Researcher: The target is the nucleoid-associated protein LL0120 from Lactococcus lactis. Its sequence is: MMNMQSMMKQAQKLQKQMQVSQEEIANTTFVGKSAQDLVTVEFSGDRTLKSLDIKPDVIDPEDPETLQDMVTDAVNDALSQIEKVTEQKLGKFTKGLPF

The starting design, a helical minibinder of 94 residues, is: SEEEAKEVVEINKKEPELIGRLALLLVQALDDEEAERMMVDLVKKVAKKDPKIRKELIKEMKKFYDMLVRYLGGIEKYKEMIRKLKKVIEEVEN

Predicted complex (target, then binder):
């Protein structure tokens, strides 16, 4: 059984690594796109929306639902990428105590 | 155990910043029922020994809770761990 001081020092190293990973994620730009690239969004890894680009071809006052769907698709595409990267980089810090 | 709780109090006297690491160890223990039981018991015992340590533990556990919710809260396999941590925070606060 590892003693408490050794475990806490080991956790200190992991905590520093976790902070580095969080900063890397927050400084990464994730690009989400709709079909045919008609709507493009950019998010930072901390889930801040940085930009939204909508091509005029999708802007139709008589059909607002198509634009709404494409914006939704682009946003969800970006958020899905953030989720995958976040789990890859941060998920390991939630596991593996040697008790 | 009472011996481990005494060890944590002594470590805190020498290096107060190490209390945040106890919170991380708790988070890592929530993945296993036996480790969870042991760490929750330890955290509660440590919190009862010193009001200053109790306050810092609550602060650090809340910091990890906020991080887990923000970054992992949408992922199903982490939801139970997040709920368990919230419960421990509430129990230590009371």
């Amino acid at each position: 059984m590892m003693n408490m001081q050794s475990m806490m020092k080991q956790a200190q190293k992991l905590q520093k690594q976790m902070q580095v990973s969080q900063e890397e994620i927050a400084n990464t730009t994730f690009v989400g796109k709709s079909a045919q690239d008609l709507v493009t969004v950019e998010f930072s890894g901390d889930r801040t929306l940085k930009s939204l680009d909508i091509k005029p071809d999708v802007i139709d006052p008589e059909d607002p639902e198509t634009l709404q769907d494409m914006v939704t698709d682009a946003v969800n595409d970006a958020l899905s990428q953030i989720e995958k990267v976040t789990e890859q980089k941060l998920g390991k810090f939630t596991k593996g105590l040697p008790f | 155990s009472e011996e481990e709780a005494k060890e944590v109090v002594e470590i805190n006297k020498k290096e107060p910043e190490l209390i945040g690491r106890l919170a991380l160890l708790l988070v890592q223990a929530l993945d296993d029922e036996e480790a969870e039981r042991m760490m929750v018991d330890l955290v509660k015992k440590v919190a009862k020994k010193d009001p200053k340590i109790r306050k810092e533990l609550i602060k650090e556990m809340k910091k990890f809770y906020d991080m887990l919710v923000r970054y992992l809260g949408g992922i199903e396999k982490y939801k139970e761990m997040i709920r368990k941590l919230k419960k421990v925070i509430e129990e230590v606060e009371n």

Where does it sit?

Modeller: Across two helical stretches of the target. One offers Met4, Met8, Ala11 and Met18 among several glutamines; the other offers Thr86, Glu87, Leu90 and Thr94, and runs into the terminal loop. All structures and binding changes here are computed, not measured.

Researcher: With that design as the baseline, does M67L/L72F, in its fourth helix, bind better?

Modeller: No, it is predicted to bind worse. Binder Met67 lies against target Met18 and Gln22, and binder Leu72 against target Thr86 and Glu87. The mutant cannot be placed reliably, so its contacts are unknown. A branched leucine or a bulkier ring may fit these surfaces poorly.

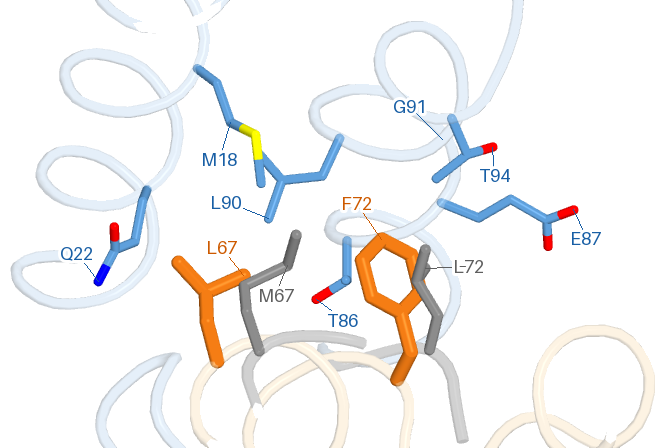
M67L and L72F near target Met18, Gln22, Thr86 and Glu87, with old side chains gray, new ones orange and target residues blue. Only one of the repeated predictions is pictured each time, with dashes for its possible hydrogen bonds; the text counts only contacts that most of the models share.

Researcher: Does Q28W/A29M/Y78N lose affinity?

Modeller: Yes, the predicted loss is large. In the binder's second helix, Gln28 hydrogen-bonds to the target's Phe93 backbone and Ala29 grazes target Leu97. In its fifth, Tyr78 hydrogen-bonds to target Glu87 and covers Gly91 and Thr94. The new arrangement is uncertain, but crowding or the loss of these bonds could contribute.

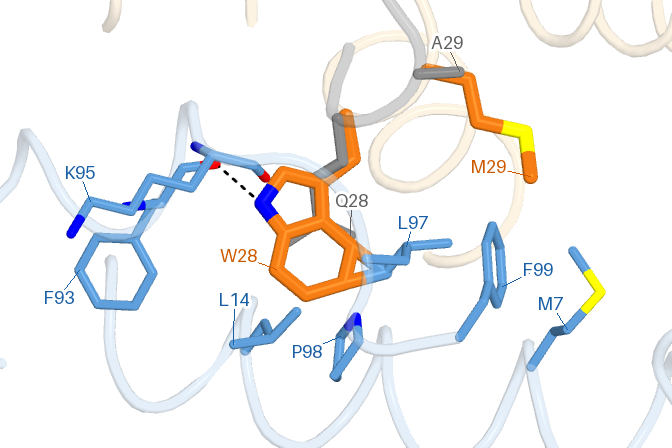
Q28W and A29M near target Phe93, Lys95, Leu97 and Phe99.

Researcher: Does L25I, in the second helix, reduce affinity?

Modeller: No, modelled affinity seems steady, and a tie leaves the baseline unchanged. Like leucine, isoleucine meets target Met7, Met8 and Ala11, though it misses Leu97. Similar hydrophobic bulk appears sufficient.

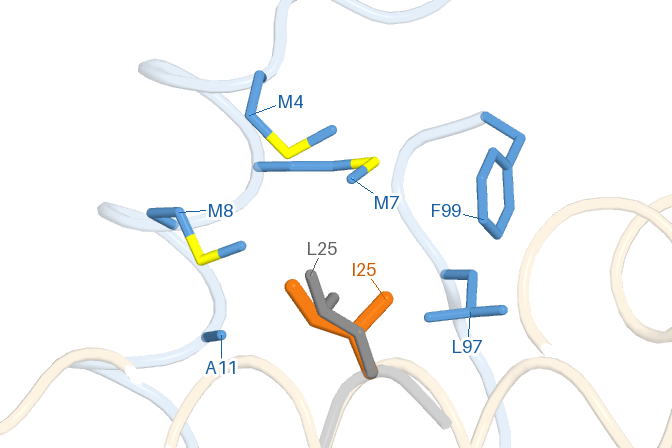
L25I near target Met7, Met8, Ala11 and Leu97.

Researcher: Is binding better with A35L/I75M?

Modeller: No, it is computed to be worse. In the third helix, Ala35 only brushes target Phe99, whereas leucine rests on target Leu97. At binder loop position 75, methionine keeps isoleucine's contacts with target Glu83 and Glu87. Binder Leu25 loses target Met8 and binder Tyr78 loses target Gly91, suggesting a disturbed fit elsewhere.

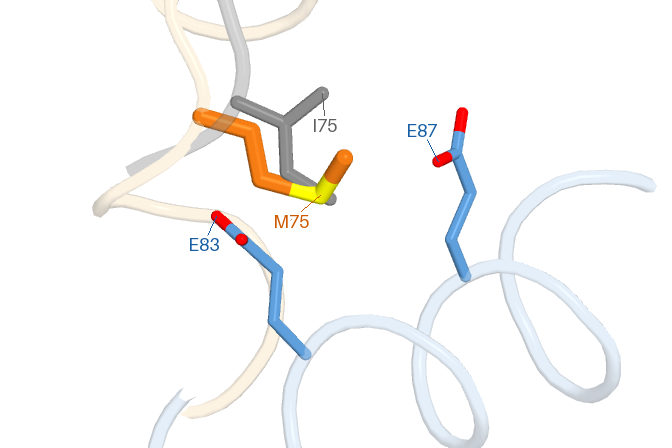
I75M beside target Glu83 and Glu87.

Researcher: Does the L25V mutant lose affinity?

Modeller: No, predicted affinity is preserved. The smaller valine retains target Met7 and Met8 but gives up Ala11 and Leu97. This position seems to tolerate several aliphatic shapes. Leucine stays.

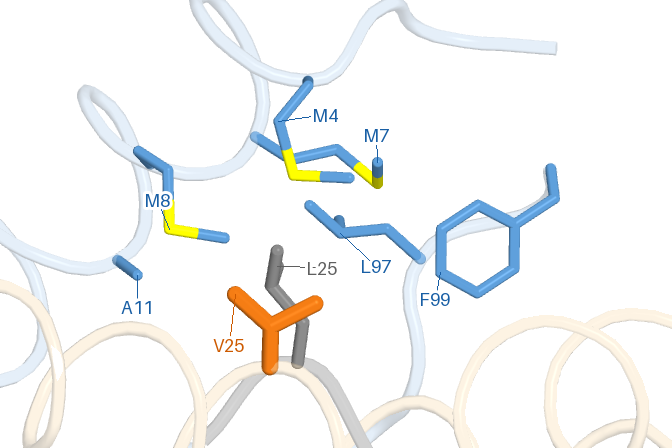
L25V near target Met7, Met8, Ala11 and Leu97.

Researcher: Does E7Q, in the first helix, reduce affinity?

Modeller: No, it seems steady in the prediction. Glutamate rests against target Met4, while glutamine only skims it. The original charge forms no salt bridge with the target, which may be why it is dispensable.

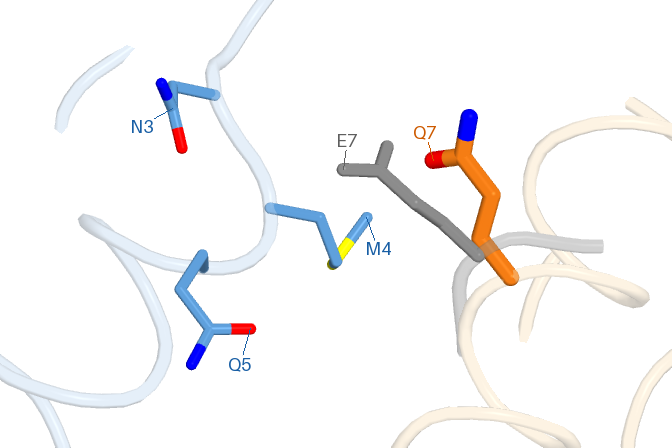
E7Q near target Asn3, Met4 and Gln5.

Researcher: Does E60N, in the fourth helix, improve binding?

Modeller: No, modelled binding is about the same. Glutamate has only a faint contact with target Gln15 and the shorter asparagine has no persistent one, so there seems little to lose.

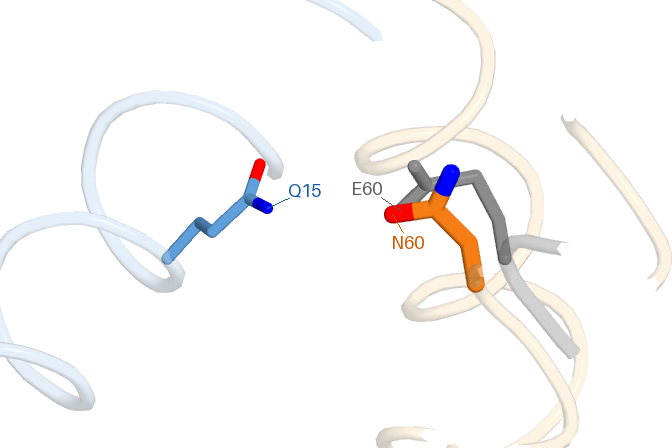
E60N near target Gln15.

Researcher: Does I11S/R21M/E60L lose affinity?

Modeller: Yes, computed affinity falls sharply. Ile11, in the binder's first helix, contacts target Gln5; Arg21, in its second, lies along target Met8, Ala11 and Gln12; and its Glu60 grazes target Gln15. The mutations shrink one side chain and remove two charges, but without a trustworthy complex the cause is unresolved.

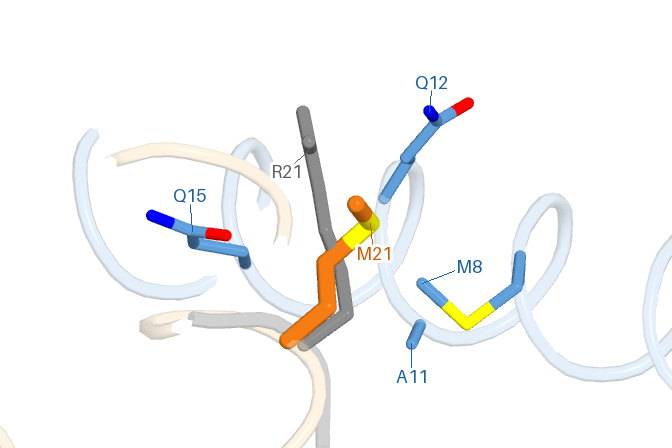
R21M near target Met8, Ala11, Gln12 and Gln15.

Researcher: Does R21I/L24I, both in the second helix, reduce affinity?

Modeller: No, predicted affinity holds. Binder Ile21 keeps arginine's partners and adds target Gln15. Binder Ile24 keeps Gln15 but loses leucine's contacts with target Ala11 and Leu14. Gains and losses may cancel.

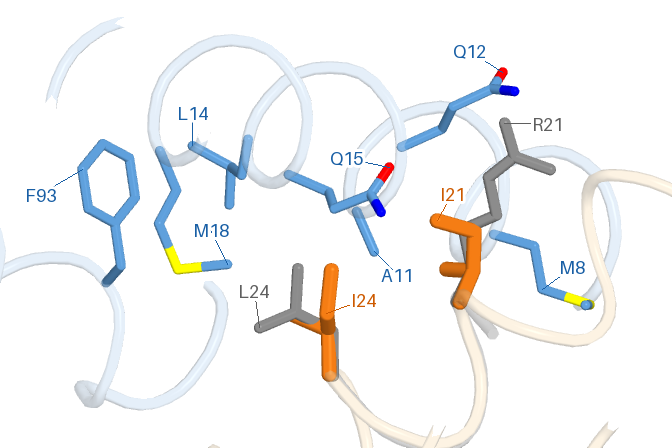
R21I and L24I near target Met8, Ala11, Gln12, Leu14 and Gln15.

Researcher: Does the binder do better with R21S/F64H/N94S?

Modeller: No, it is predicted to bind far worse, with no dependable placement. Serine removes most of the side chain lying along target Met8, Ala11 and Gln12. Phe64, in the binder's fourth helix, covers target Gln15 and Met18, and the more polar histidine may suit that methionine less. The binder's terminal Asn94 has no lasting contact. No single mutation can be blamed.

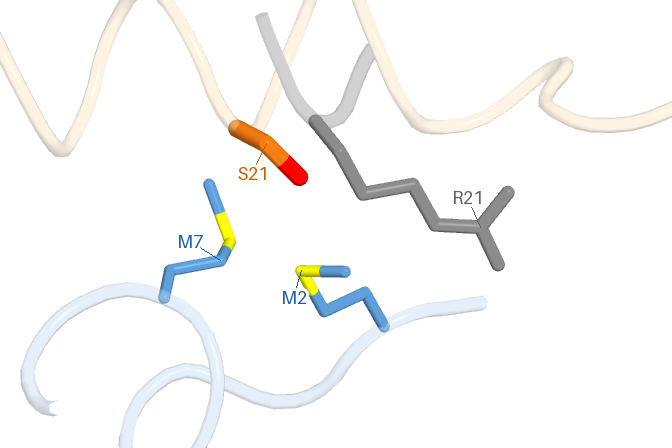
R21S, with the old binder laid onto the new pose, near target Met2 and Met7.

Researcher: Does R21G/Y71R lose affinity?

Modeller: No, it shows a large predicted gain and replaces the starting design as the baseline. Binder Gly21 only grazes the surface arginine covered, while binder Val8, Glu15 and Leu18 gain contacts with target Met8, Gln5 and Lys9, respectively. Removing the side chain may let the helices settle together. In the fourth helix, Arg71 keeps tyrosine's contact with target Leu90, loses Thr86, and brings positive charge near target Asp46. Either mutation, or both, could be responsible.

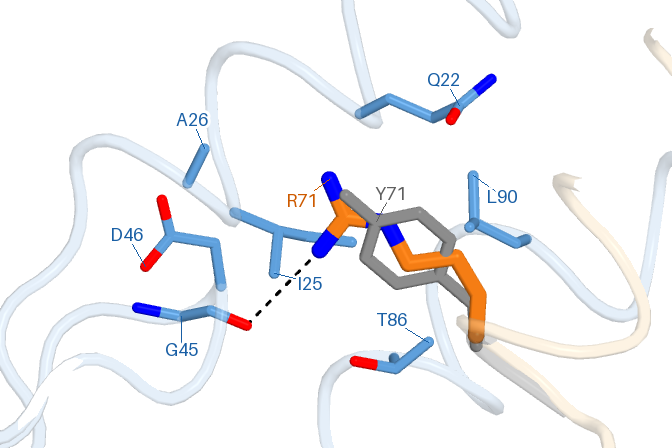
Y71R near target Gly45, Asp46, Thr86 and Leu90.

Researcher: Does E4L/F64H/R71Y reduce this baseline's affinity?

Modeller: Yes, modelled affinity drops greatly. Binder Glu4, in the first helix, contacts target Met4; binder Phe64 covers target Gln15 and Met18; and binder Arg71 meets target Leu90. Their replacements cannot be located with confidence. Histidine at 64 again accompanies a large loss, though never alone.

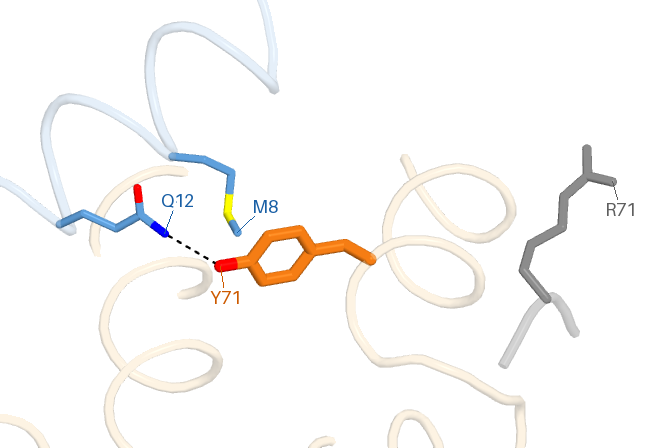
R71Y, with the old binder laid onto the new pose, near target Met8 and Gln12.

Researcher: Is binding better with Q28E/R71Y?

Modeller: No, predicted binding is worse. Binder Gln28 hydrogen-bonds to the target backbone at Phe93 and Lys95. Glutamate, whose charged side chain cannot donate such bonds, engages the target's Leu97 backbone instead. Tyrosine at 71 touches target Gln22, Asp46 and Thr86 as well as Leu90, but lacks arginine's charge. Losing the donor or the charge may outweigh the broader contact.

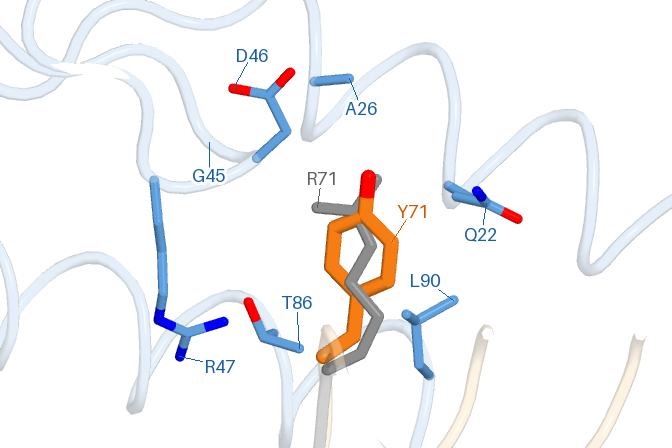
R71Y near target Gln22, Asp46, Thr86 and Leu90.

Researcher: Does M38F, in the third helix, lose affinity?

Modeller: No, it gains slightly in the prediction and becomes the baseline. Neither methionine nor phenylalanine touches the target consistently in this comparison, so the contacts do not explain the gain.

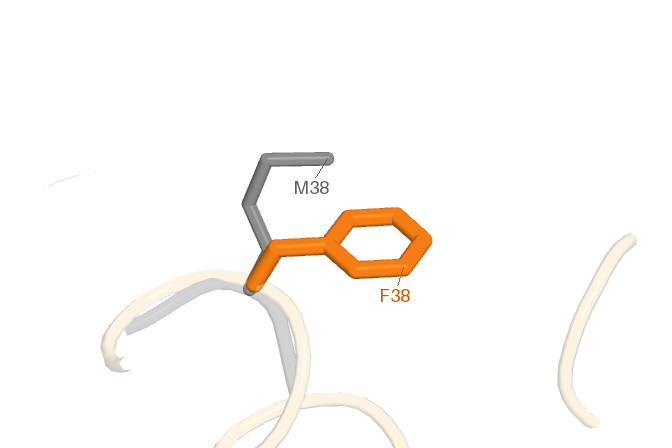
M38F, with no target residue close enough to be drawn.

Researcher: Does E4L/D31S/D50H reduce affinity?

Modeller: No, computed affinity rises slightly, and all three mutations are carried forward. None of the replaced residues holds a target contact in this baseline. Binder Leu4 now meets target Met4, a plausible hydrophobic pairing, although binder Leu42 loses it. Ser31, in the binder's second helix, brushes target Thr94, and its loop residue His50 stays clear. Their contributions cannot be separated.

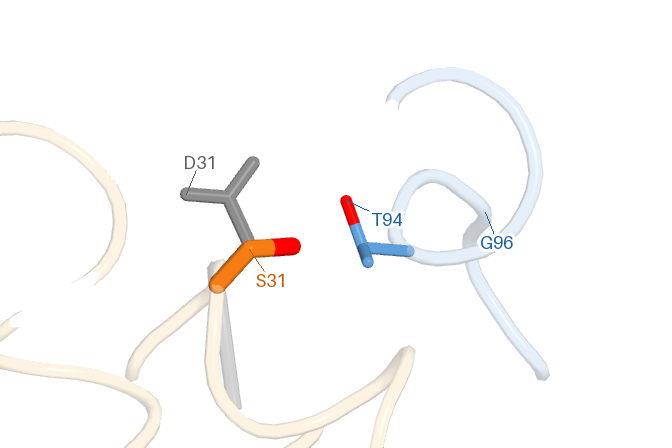
D31S near target Thr94 and Gly96.

Researcher: Does E60Q/I75N bind better?

Modeller: No, it is predicted to be far worse. Glutamine keeps the hydrogen bond that binder Glu60 now makes to target Gln15. Asparagine trades isoleucine's nonpolar cover of target Glu83 and Glu87 for hydrogen bonds to them, while still touching Glu83. Hydrophobic contacts with target Met8 and Leu14 are lost elsewhere. New hydrogen bonds may not repay the cost of taking polar groups out of water.

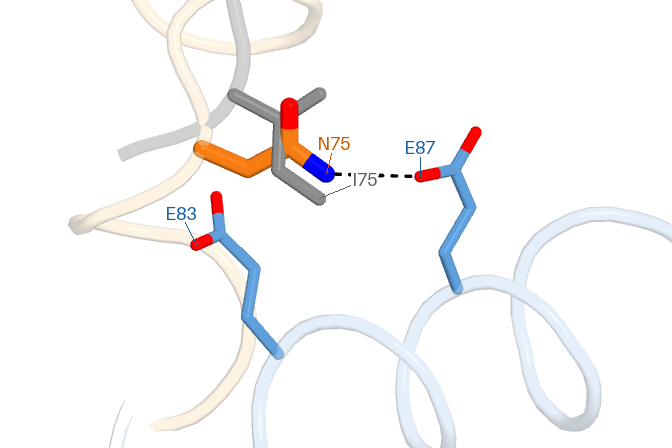
I75N beside target Glu83 and Glu87.

Researcher: Does E60N lose affinity on the present baseline?

Modeller: No, modelled affinity is preserved, and glutamate stays. The hydrogen bond to target Gln15 fades to a glancing touch, suggesting that it contributes little.

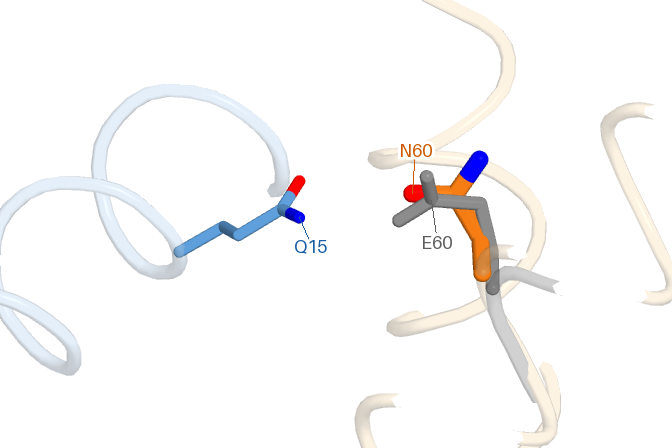
E60N beside target Gln15.

Researcher: Does E15A, in the loop after the first helix, reduce affinity?

Modeller: No, predicted affinity seems steady, so the baseline stands. Alanine gives up both a hydrogen bond to target Gln5 and a salt bridge with target Lys9. Competition from water may make these worth little.

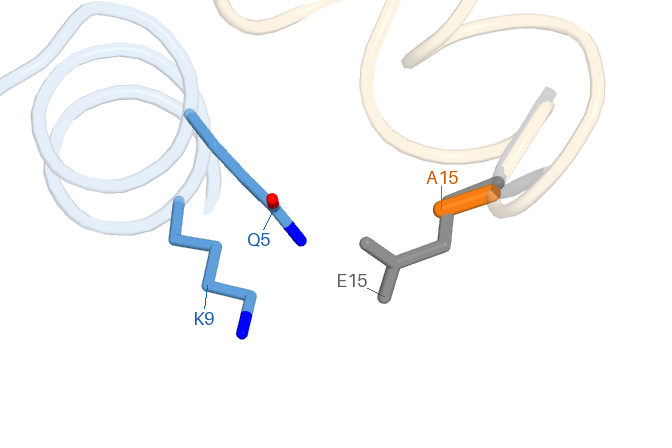
E15A near target Gln5 and Lys9.

Researcher: Which design is best overall?

Modeller: The one carrying E4L/R21G/D31S/M38F/D50H/Y71R, predicted to bind far better than the start, with a confidently modelled interface. Its sequence is: SEELAKEVVEINKKEPELIGGLALLLVQALSDEEAERFMVDLVKKVAKKHPKIRKELIKEMKKFYDMLVRRLGGIEKYKEMIRKLKKVIEEVEN

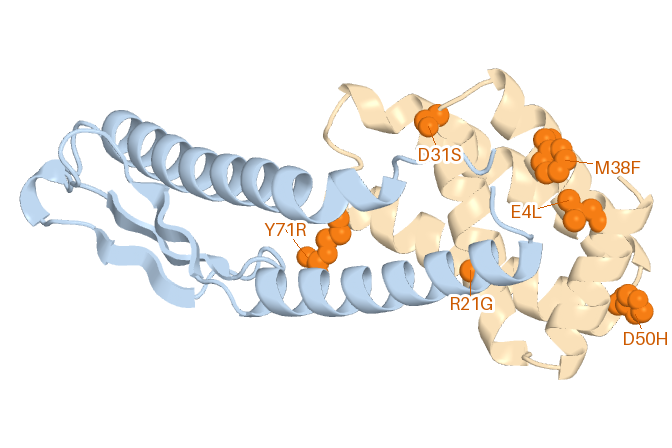
The final complex, target pale blue and binder pale orange, with side chains that differ from the start as orange spheres.

Researcher: What does this target want from a binder?

Modeller: The predictions favor hydrophobic cover along the target's methionine-rich helix, from Met4 to Met18, supplied by binder Leu4, Val8, Ile11, Leu18, Leu24, Leu25, Phe64 and Met67. Position 25 accepts leucine, isoleucine or valine. In the final complex, binder Phe38 also reaches target Phe99.

They favor glycine at binder position 21 together with arginine at 71, which in the final complex forms a salt bridge with target Asp46 and a hydrogen bond to the Gly45 backbone. Along the other target helix and its tail, they favor keeping binder Leu72 and Ile75 aliphatic, binder Lys77 and Tyr78 paired with target Glu87, and an amide at 28 to bond with the target backbone.

They argue against histidine at 64, asparagine at 75 or 78, a bulky or acidic residue at 28, and the pairs M67L/L72F and A35L/I75M, though every one of these warnings comes from combined mutations. The polar contacts of binder Glu15 and Glu60 each appear optional.